Fitting a minibinder to a charged and oily face of pullulanase

This site poses a problem of mixed chemistry. Its strands display acidic and basic side chains close together, with small hydrocarbon groups among them, and a neighbouring loop carries a phenylalanine, an isoleucine and a leucine. How can one small protein cover the oily parts while suiting the charges around them?

The target comes from a Bacillales pullulanase, and its sequence is: MEIKEVKVDKIKDPFGILSGQRYEFLLNVEVDEEDELFTPSGLYVRVVYAAAAEGSDSRIVTHEIRERGTDKVLDFELEEEELAEFAAFCSAHVAESDKK

We begin with this 80-residue minibinder: SRDEKVVKRVRGILETLFYFFMIAKLYVKYNEKELRKLKDYVKLQLTNISEYVVNNIKSKEFIKELLKEIKEFKDIVKNQ

Predicted complex (target, then binder):
Amino acid sequence: MEIKEVKVDKIKDPFGILSGQRYEFLLNVEVDEEDELFTPSGLYVRVVYAAAAEGSDSRIVTHEIRERGTDKVLDFELEEEELAEFAAFCSAHVAESDKK
Amino acid sequence: SRDEKVVKRVRGILETLFYFFMIAKLYVKYNEKELRKLKDYVKLQLTNISEYVVNNIKSKEFIKELLKEIKEFKDIVKNQ
Repeated sequence: MEIKEVKVDKIKDPFGILSGQRYEFLLNVEVDEEDELFTPSGLYVRVVYAAAAEGSDSRIVTHEIRERGTDKVLDFELEEEELAEFAAFCSAHVAESDKK
Repeated sequence: SRDEKVVKRVRGILETLFYFFMIAKLYVKYNEKELRKLKDYVKLQLTNISEYVVNNIKSKEFIKELLKEIKEFKDIVKNQ
């Protein structure tokens, strides 16, 4: 699974219940045609990423694999190794965004 | 008790979010992309509230009640 394009948005906390900043990442991904996940229209992964805060490490709060075009949530989950890769990716892209 | 105060706060937040969802839905009902964005936003807020519940309430009974209410809300959102 290879990450191609990224869209990131900050998540608002209108009720004041979060201890840090959370981000919604939409990550366009490609998989081999032999993969069970393969979809001709393409895939993206929606990741809710919580940045590190006092008393809390950074983490992926939730994720969904979705079909592009339809936004249908597919009944598959990322493996632990893929989640770790996506967490590192989100961490790096949040840091780069903050520099701007 | 402290738990009861947090439960009251959570239920107030859920009422506010439900009212927001129902009103916002009327403005985006026939725009499939905007309705999907609204549902994503509301589901995300519900996930954040679930985490708040687990982290700030000690009583397992209260946690169970609130998580059930949140799940029911998520189901309503899913069916819209």

All structures and outcomes here are computed, so each verdict reflects how a predicted interface is rated, with no experiment behind it. The binder's first helix meets the target loop at F15, and its second runs across the strands. Each trial is compared with the parent, the best design up to that point.

Trial 1 makes the changes I13->M and N55->E, and the result is a better predicted binder. In the first helix, I13 touches the target's F15, whereas the longer, flexible methionine reaches both F15 and I17. Binder I49 also picks up F15, while binder L17 slips back from it. Position 55 has no steady contact either way, so wider coverage of the loop is the likelier explanation, though the changes are not separated. Both carry forward.

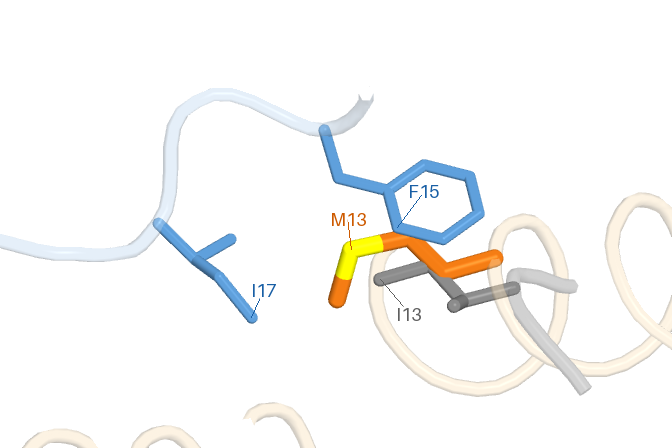
I13->M beside target F15 and I17, with the old side chain gray, the new one orange and target residues blue. Here and below, any dashes link polar atoms that lie close in one sampled model; the text counts only contacts that most of the models share.

Trial 2 brings T47->I and Y52->F, which together are expected to help. Both remove a hydroxyl from the second helix. Threonine 47 grazes target V61, and isoleucine grazes T62 as well. The ring at 52 stays against target I17, although binder I49 loses that contact. Less polar side chains plausibly suit these surfaces, and both changes enter the parent.

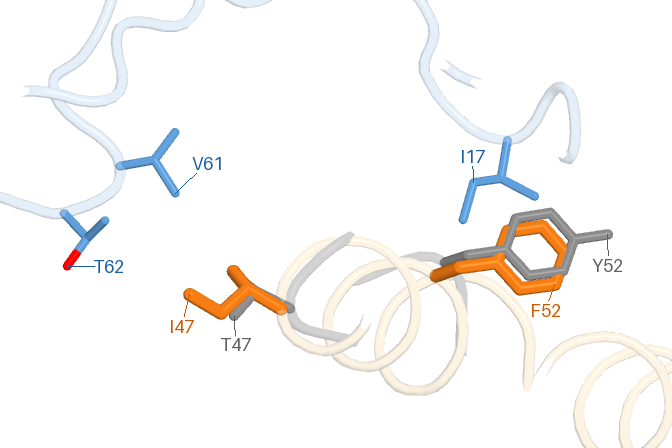
Y52->F and T47->I with target I17, V61 and T62.

Trial 3 combines M13->I, R36->S and F62->K, giving a poorer predicted binder. Isoleucine keeps target F15 but gives up I17. Serine loses the arginine's salt bridge to target D71 and its hydrogen bond to the T70 backbone. Position 62, in the third helix, stays off the interface. Smaller rearrangements around the loop apparently fail to compensate, and the parent stands.

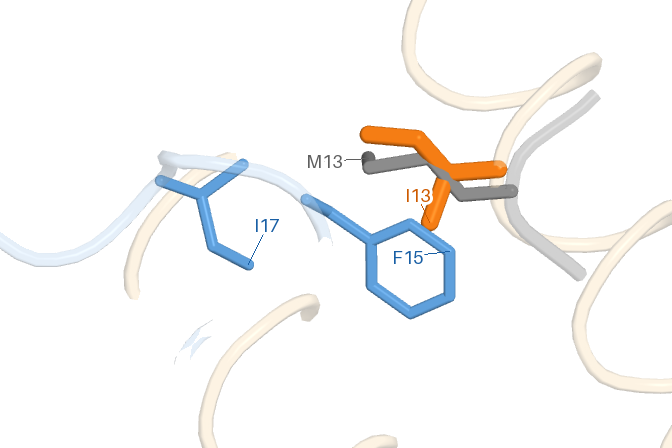
M13->I beside target F15 and I17.

In trial 4, L44->E with I47->V is expected to hurt badly. The prediction no longer places the binder with confidence, so we can reason only from the parent. There, L44 rests on target I11 and V48, an awkward setting for a carboxylate, and valine would shorten the reach of position 47 toward V61 and T62. We keep neither.

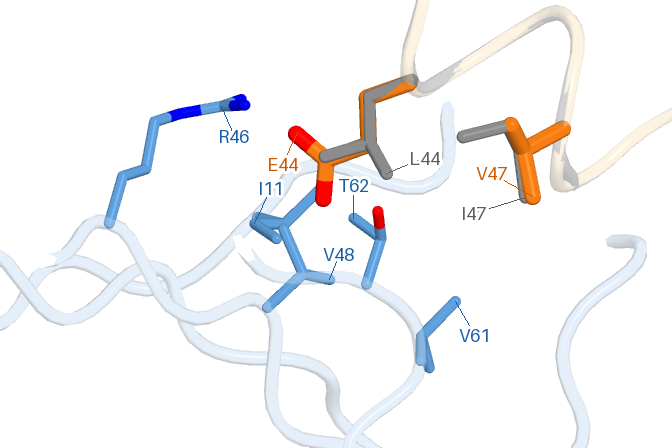
L44->E and I47->V overlaid on the parent's pose, near target I11, V48, V61 and T62.

Trial 5 tries Y30->K, and predicted binding is about the same. This position lies in a binder loop, where neither residue steadily touches the target, which probably explains the indifference. The parent keeps its tyrosine.

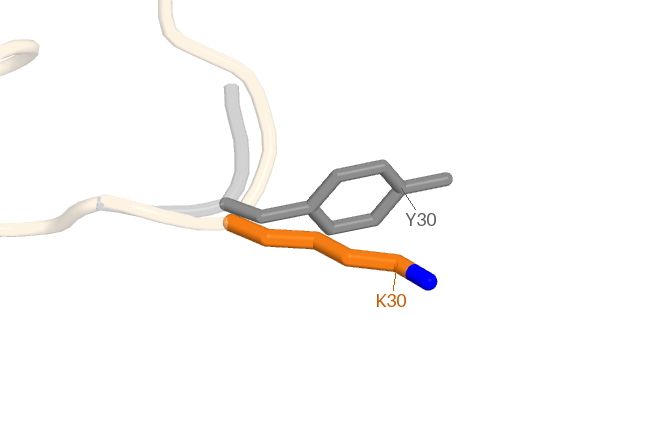
Y30->K, with no target residue near enough to draw.

Trial 6, I47->N, yields a poorer predicted binder. The polar amide drops isoleucine's light contact with target V61 and T62, and binder L44 comes away from target V48. Since this change stands alone, it suggests that even a lightly touching hydrophobic residue can help seat the helix. Isoleucine stays.

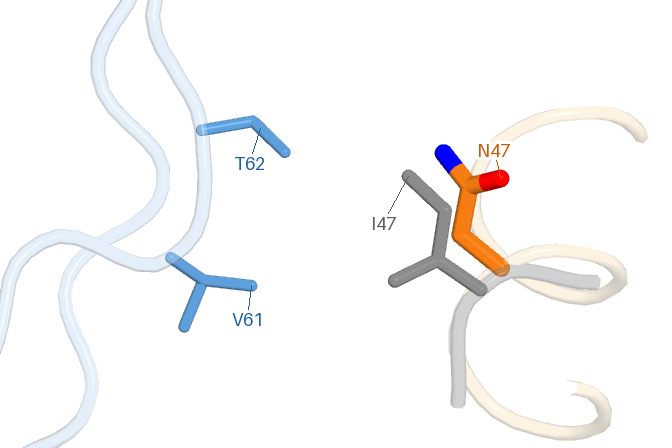
I47->N near target V61 and T62.

With M13->Y in trial 7, predicted binding is essentially unchanged. Tyrosine covers target F15 and I17 as methionine does, while binder R9 loses its hydrogen bond to the F15 backbone. There seems to be room for a ring here, but no advantage, and methionine remains.

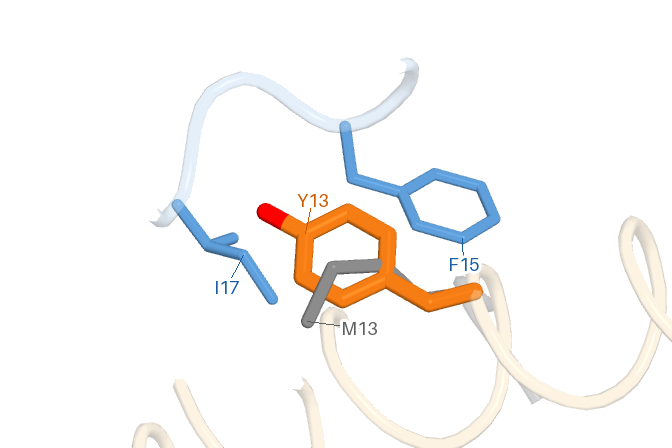
M13->Y beside target F15 and I17.

Trial 8 pairs R36->Y with F52->M and is a much poorer predicted binder. No reliable arrangement of the complex emerges. Tyrosine cannot replace the arginine's charge opposite target D71, and methionine removes the flat ring that lies on target I17. Either end of the second helix could be responsible, and both changes are dropped.

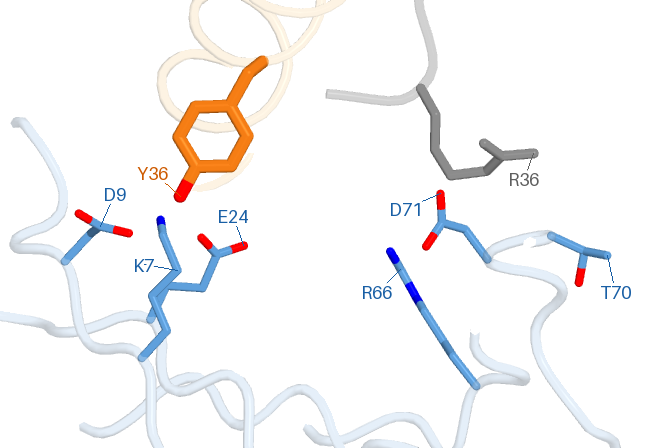
R36->Y overlaid on the parent's pose, near target R66, T70 and D71.

Trial 9 introduces L17->I and Q45->R, which are expected to hurt a great deal. The binder's position becomes uncertain. In the parent, L17 only brushes target F15, but Q45 lies on target P14 and hydrogen bonds to the K12 backbone. A longer, charged arginine may not fit that niche, though the isoleucine could also disturb the first helix. The parent is retained.

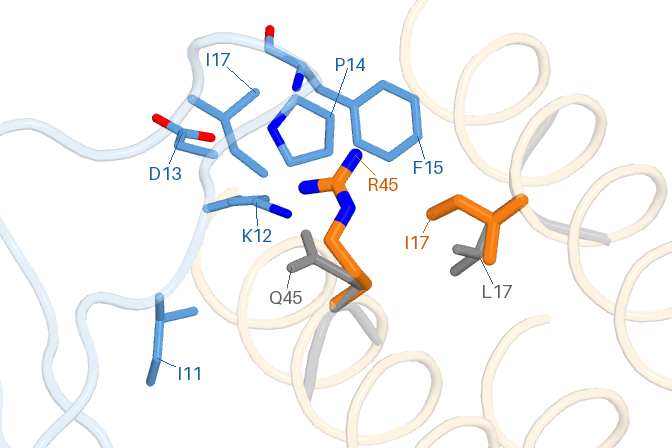
Q45->R and L17->I overlaid on the parent's pose, near target K12, P14 and F15.

Trial 10, L44->G with E51->Y, also produces a far poorer predicted binder, without a dependable docking. Glycine removes the side chain covering target I11 and V48 and tends to destabilize helices. Tyrosine removes the charge that pairs with target R22 and R59. Either loss might suffice, and neither change is kept.

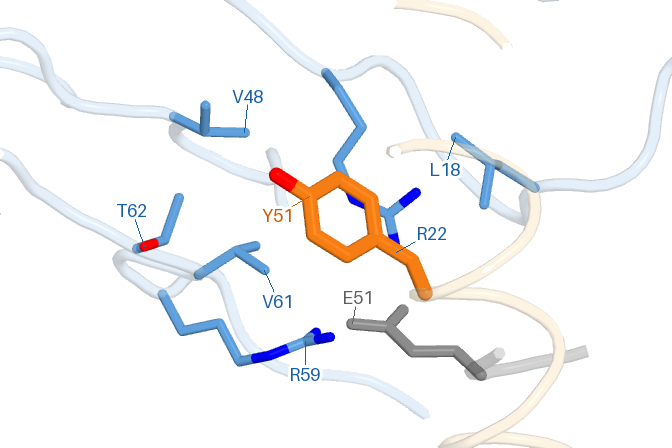
E51->Y near target L18, R22, R59 and V61.

Trial 11 makes E51->R alone, and this is expected to hurt severely. The complex cannot be modelled confidently. Where glutamate forms salt bridges with target R22 and R59, arginine would set positive charge against positive charge. Read alongside the tyrosine variant, this suggests that the site wants an acid here, so E51 stays.

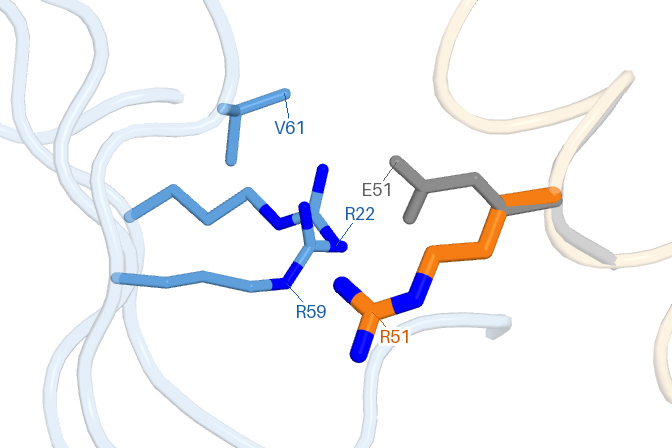
E51->R overlaid on the parent's pose, near target R22, R59 and V61.

Trial 12 combines R36->I, D40->N and I47->T, for a much poorer predicted binder with no settled placement. The changes remove the charges that pair position 36 with target D71 and position 40 with target R66, and return a hydroxyl to 47. The parent's D40 has mixed surroundings, since target E24 and E64 are also close. We cannot apportion the loss, and all are discarded.

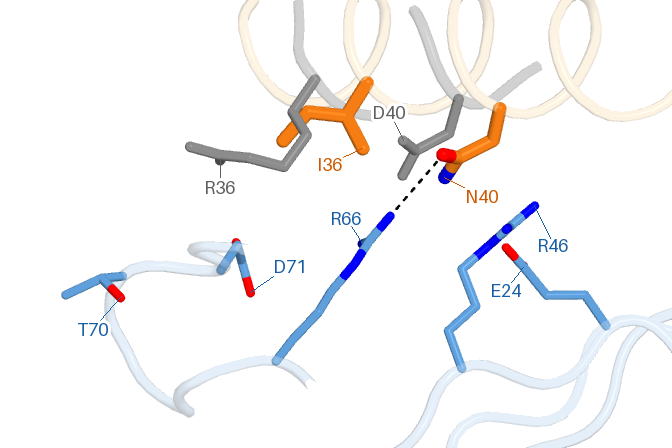
D40->N and R36->I near target E24, R46, R66 and D71.

In trial 13, M13->L is expected to hurt greatly, and confidence in the complex collapses. Methionine's contacts with target F15 and I17 do not explain so large an effect, because isoleucine and tyrosine both allow a placed binder. Leucine's particular shape may matter, but that is a guess. We keep methionine.

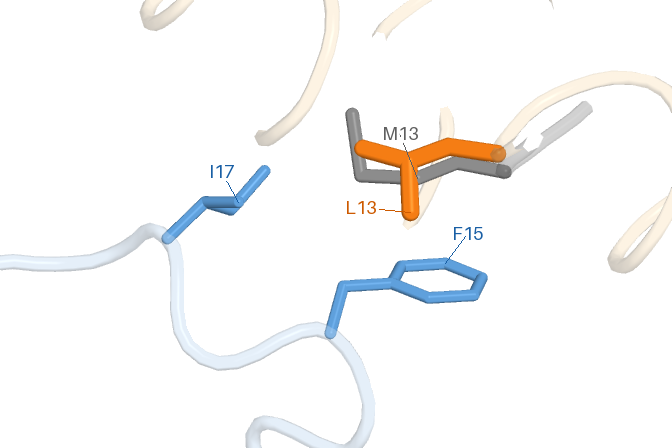
M13->L beside target F15 and I17.

Trial 14 makes R9->K and R36->L, with little effect on predicted binding. Lysine loses the hydrogen bond to the target's F15 backbone. Leucine still leans on target D71 without a salt bridge, and binder D40 gains a bridge to target R46, perhaps compensating. Neither arginine appears indispensable, so losing the charge at 36 is unlikely to explain the earlier setbacks by itself. The parent is unchanged.

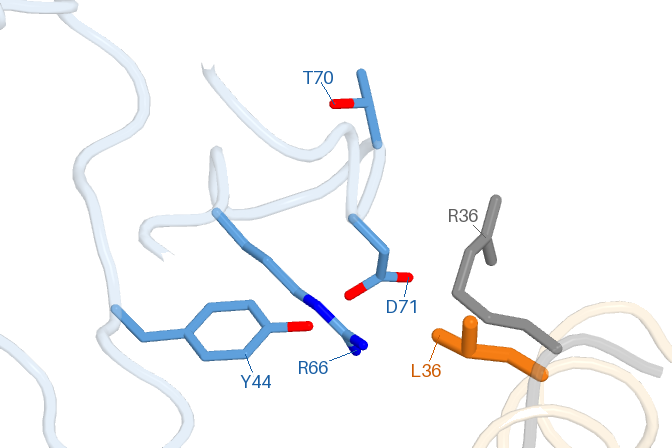
R36->L near target R66, T70 and D71.

Trial 15 brings L17->F, K33->T and L44->W, and the outcome is a far poorer predicted binder that finds no convincing position. In the parent, L17 just grazes target F15, and K33 grazes target G69 and D71. L44 sits firmly on target I11 and V48, so crowding by tryptophan is a reasonable but unproven suspect. None carries forward.

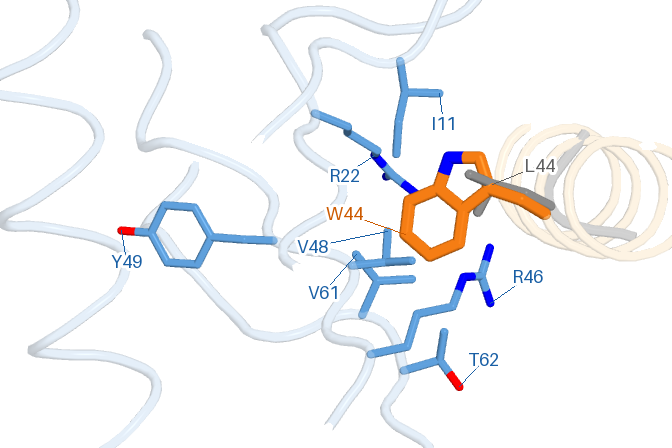
L44->W overlaid on the parent's pose, near target I11, R46 and V48.

Trial 16 combines R36->K, D40->R and S50->E, and is expected to help. Lysine preserves the salt bridge to target D71, while 50 remains out of contact. Position 40 switches partners: aspartate pairs with target R66 but sits near the acids E24 and E64, whereas arginine bridges to target D9 and E24. Binder K43 now pairs with target E64, and binder L44 shifts from target V48 to E24. Binder R9 and N48 lose hydrogen bonds to target F15 and R22, respectively. Better charge matching at 40 is a plausible cause, though it is not isolated. All three changes join the parent.

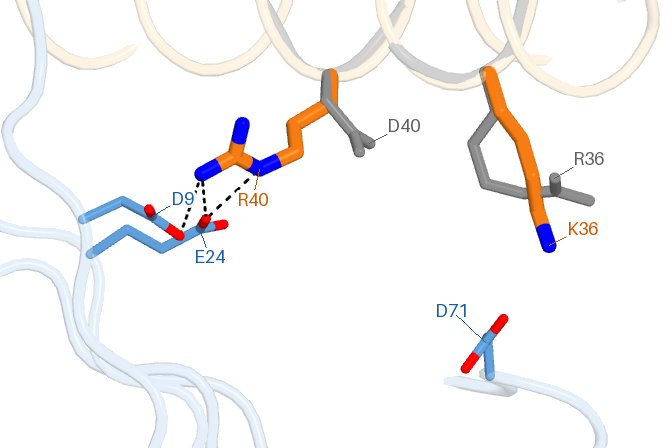
D40->R and R36->K with target D9, E24 and D71, the old binder overlaid on the new pose.

Trial 17 makes K43->D, giving a better predicted binder. Lysine bridges to target E64 but lies close to the positive R46 and R66. Aspartate instead forms a salt bridge with R46, presumably turning repulsion into attraction. The lesson is to weigh all the charges around a side chain, beyond its immediate partner. This change is kept.

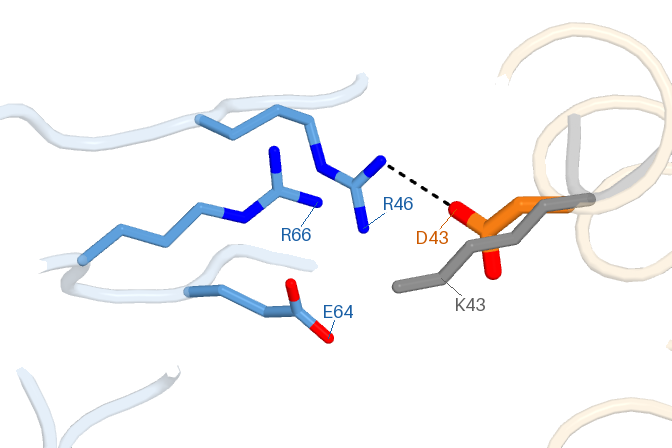
K43->D among target R46, E64 and R66.

Trial 18 tries R40->L, L44->K and E55->M, which are expected to hurt heavily. No trustworthy complex is predicted. Leucine forfeits the bridges to target D9 and E24, and lysine puts charge beside target I11. E55 only skims target R59, so it seems the least likely cause. The parent stands.

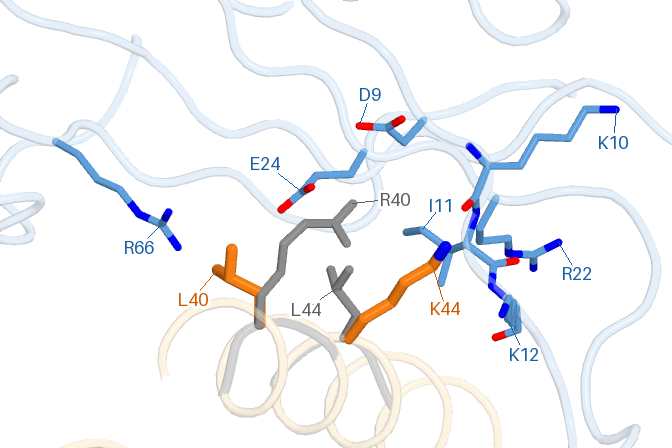
L44->K and R40->L overlaid on the parent's pose, near target D9, I11, R22 and E24.

The best design is therefore the one from trial 17, a far better predicted binder than the start, with a confidently modelled interface. It carries I13->M, R36->K, D40->R, K43->D, T47->I, S50->E, Y52->F and N55->E.

Its sequence is: SRDEKVVKRVRGMLETLFYFFMIAKLYVKYNEKELKKLKRYVDLQLINIEEFVVENIKSKEFIKELLKEIKEFKDIVKNQ

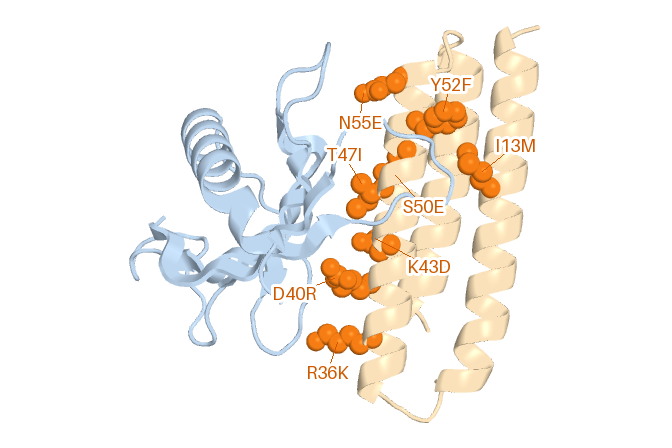
The final complex, with the target pale blue, the binder pale orange and side chains that differ from the start as orange spheres.

So what does this target want? The predictions favor hydrophobic cover for its loop, with binder M13 on F15 and I17, T16 on F15, and F52 on I17. Tyrosine serves about equally at 13. Along the second helix they favor medium-sized aliphatic residues, with L44 on target I11 and I47 on target V48 and T62. Binder Q45 and N48 supply amides that hydrogen bond to the target's K12 backbone.

They also favor charges matched to each neighbourhood: binder E51 against target R22 and R59, D43 against R46, and R40 against D9 and E24. Binder K36 pairs with target D71, though charge there seems less essential.

The predictions argue against arginine at 51, lysine at 43 once R40 is in place, asparagine at 47 and leucine at 13. They also counsel against replacing L44 with anything charged, tiny or bulky, although each such change was tried only alongside others.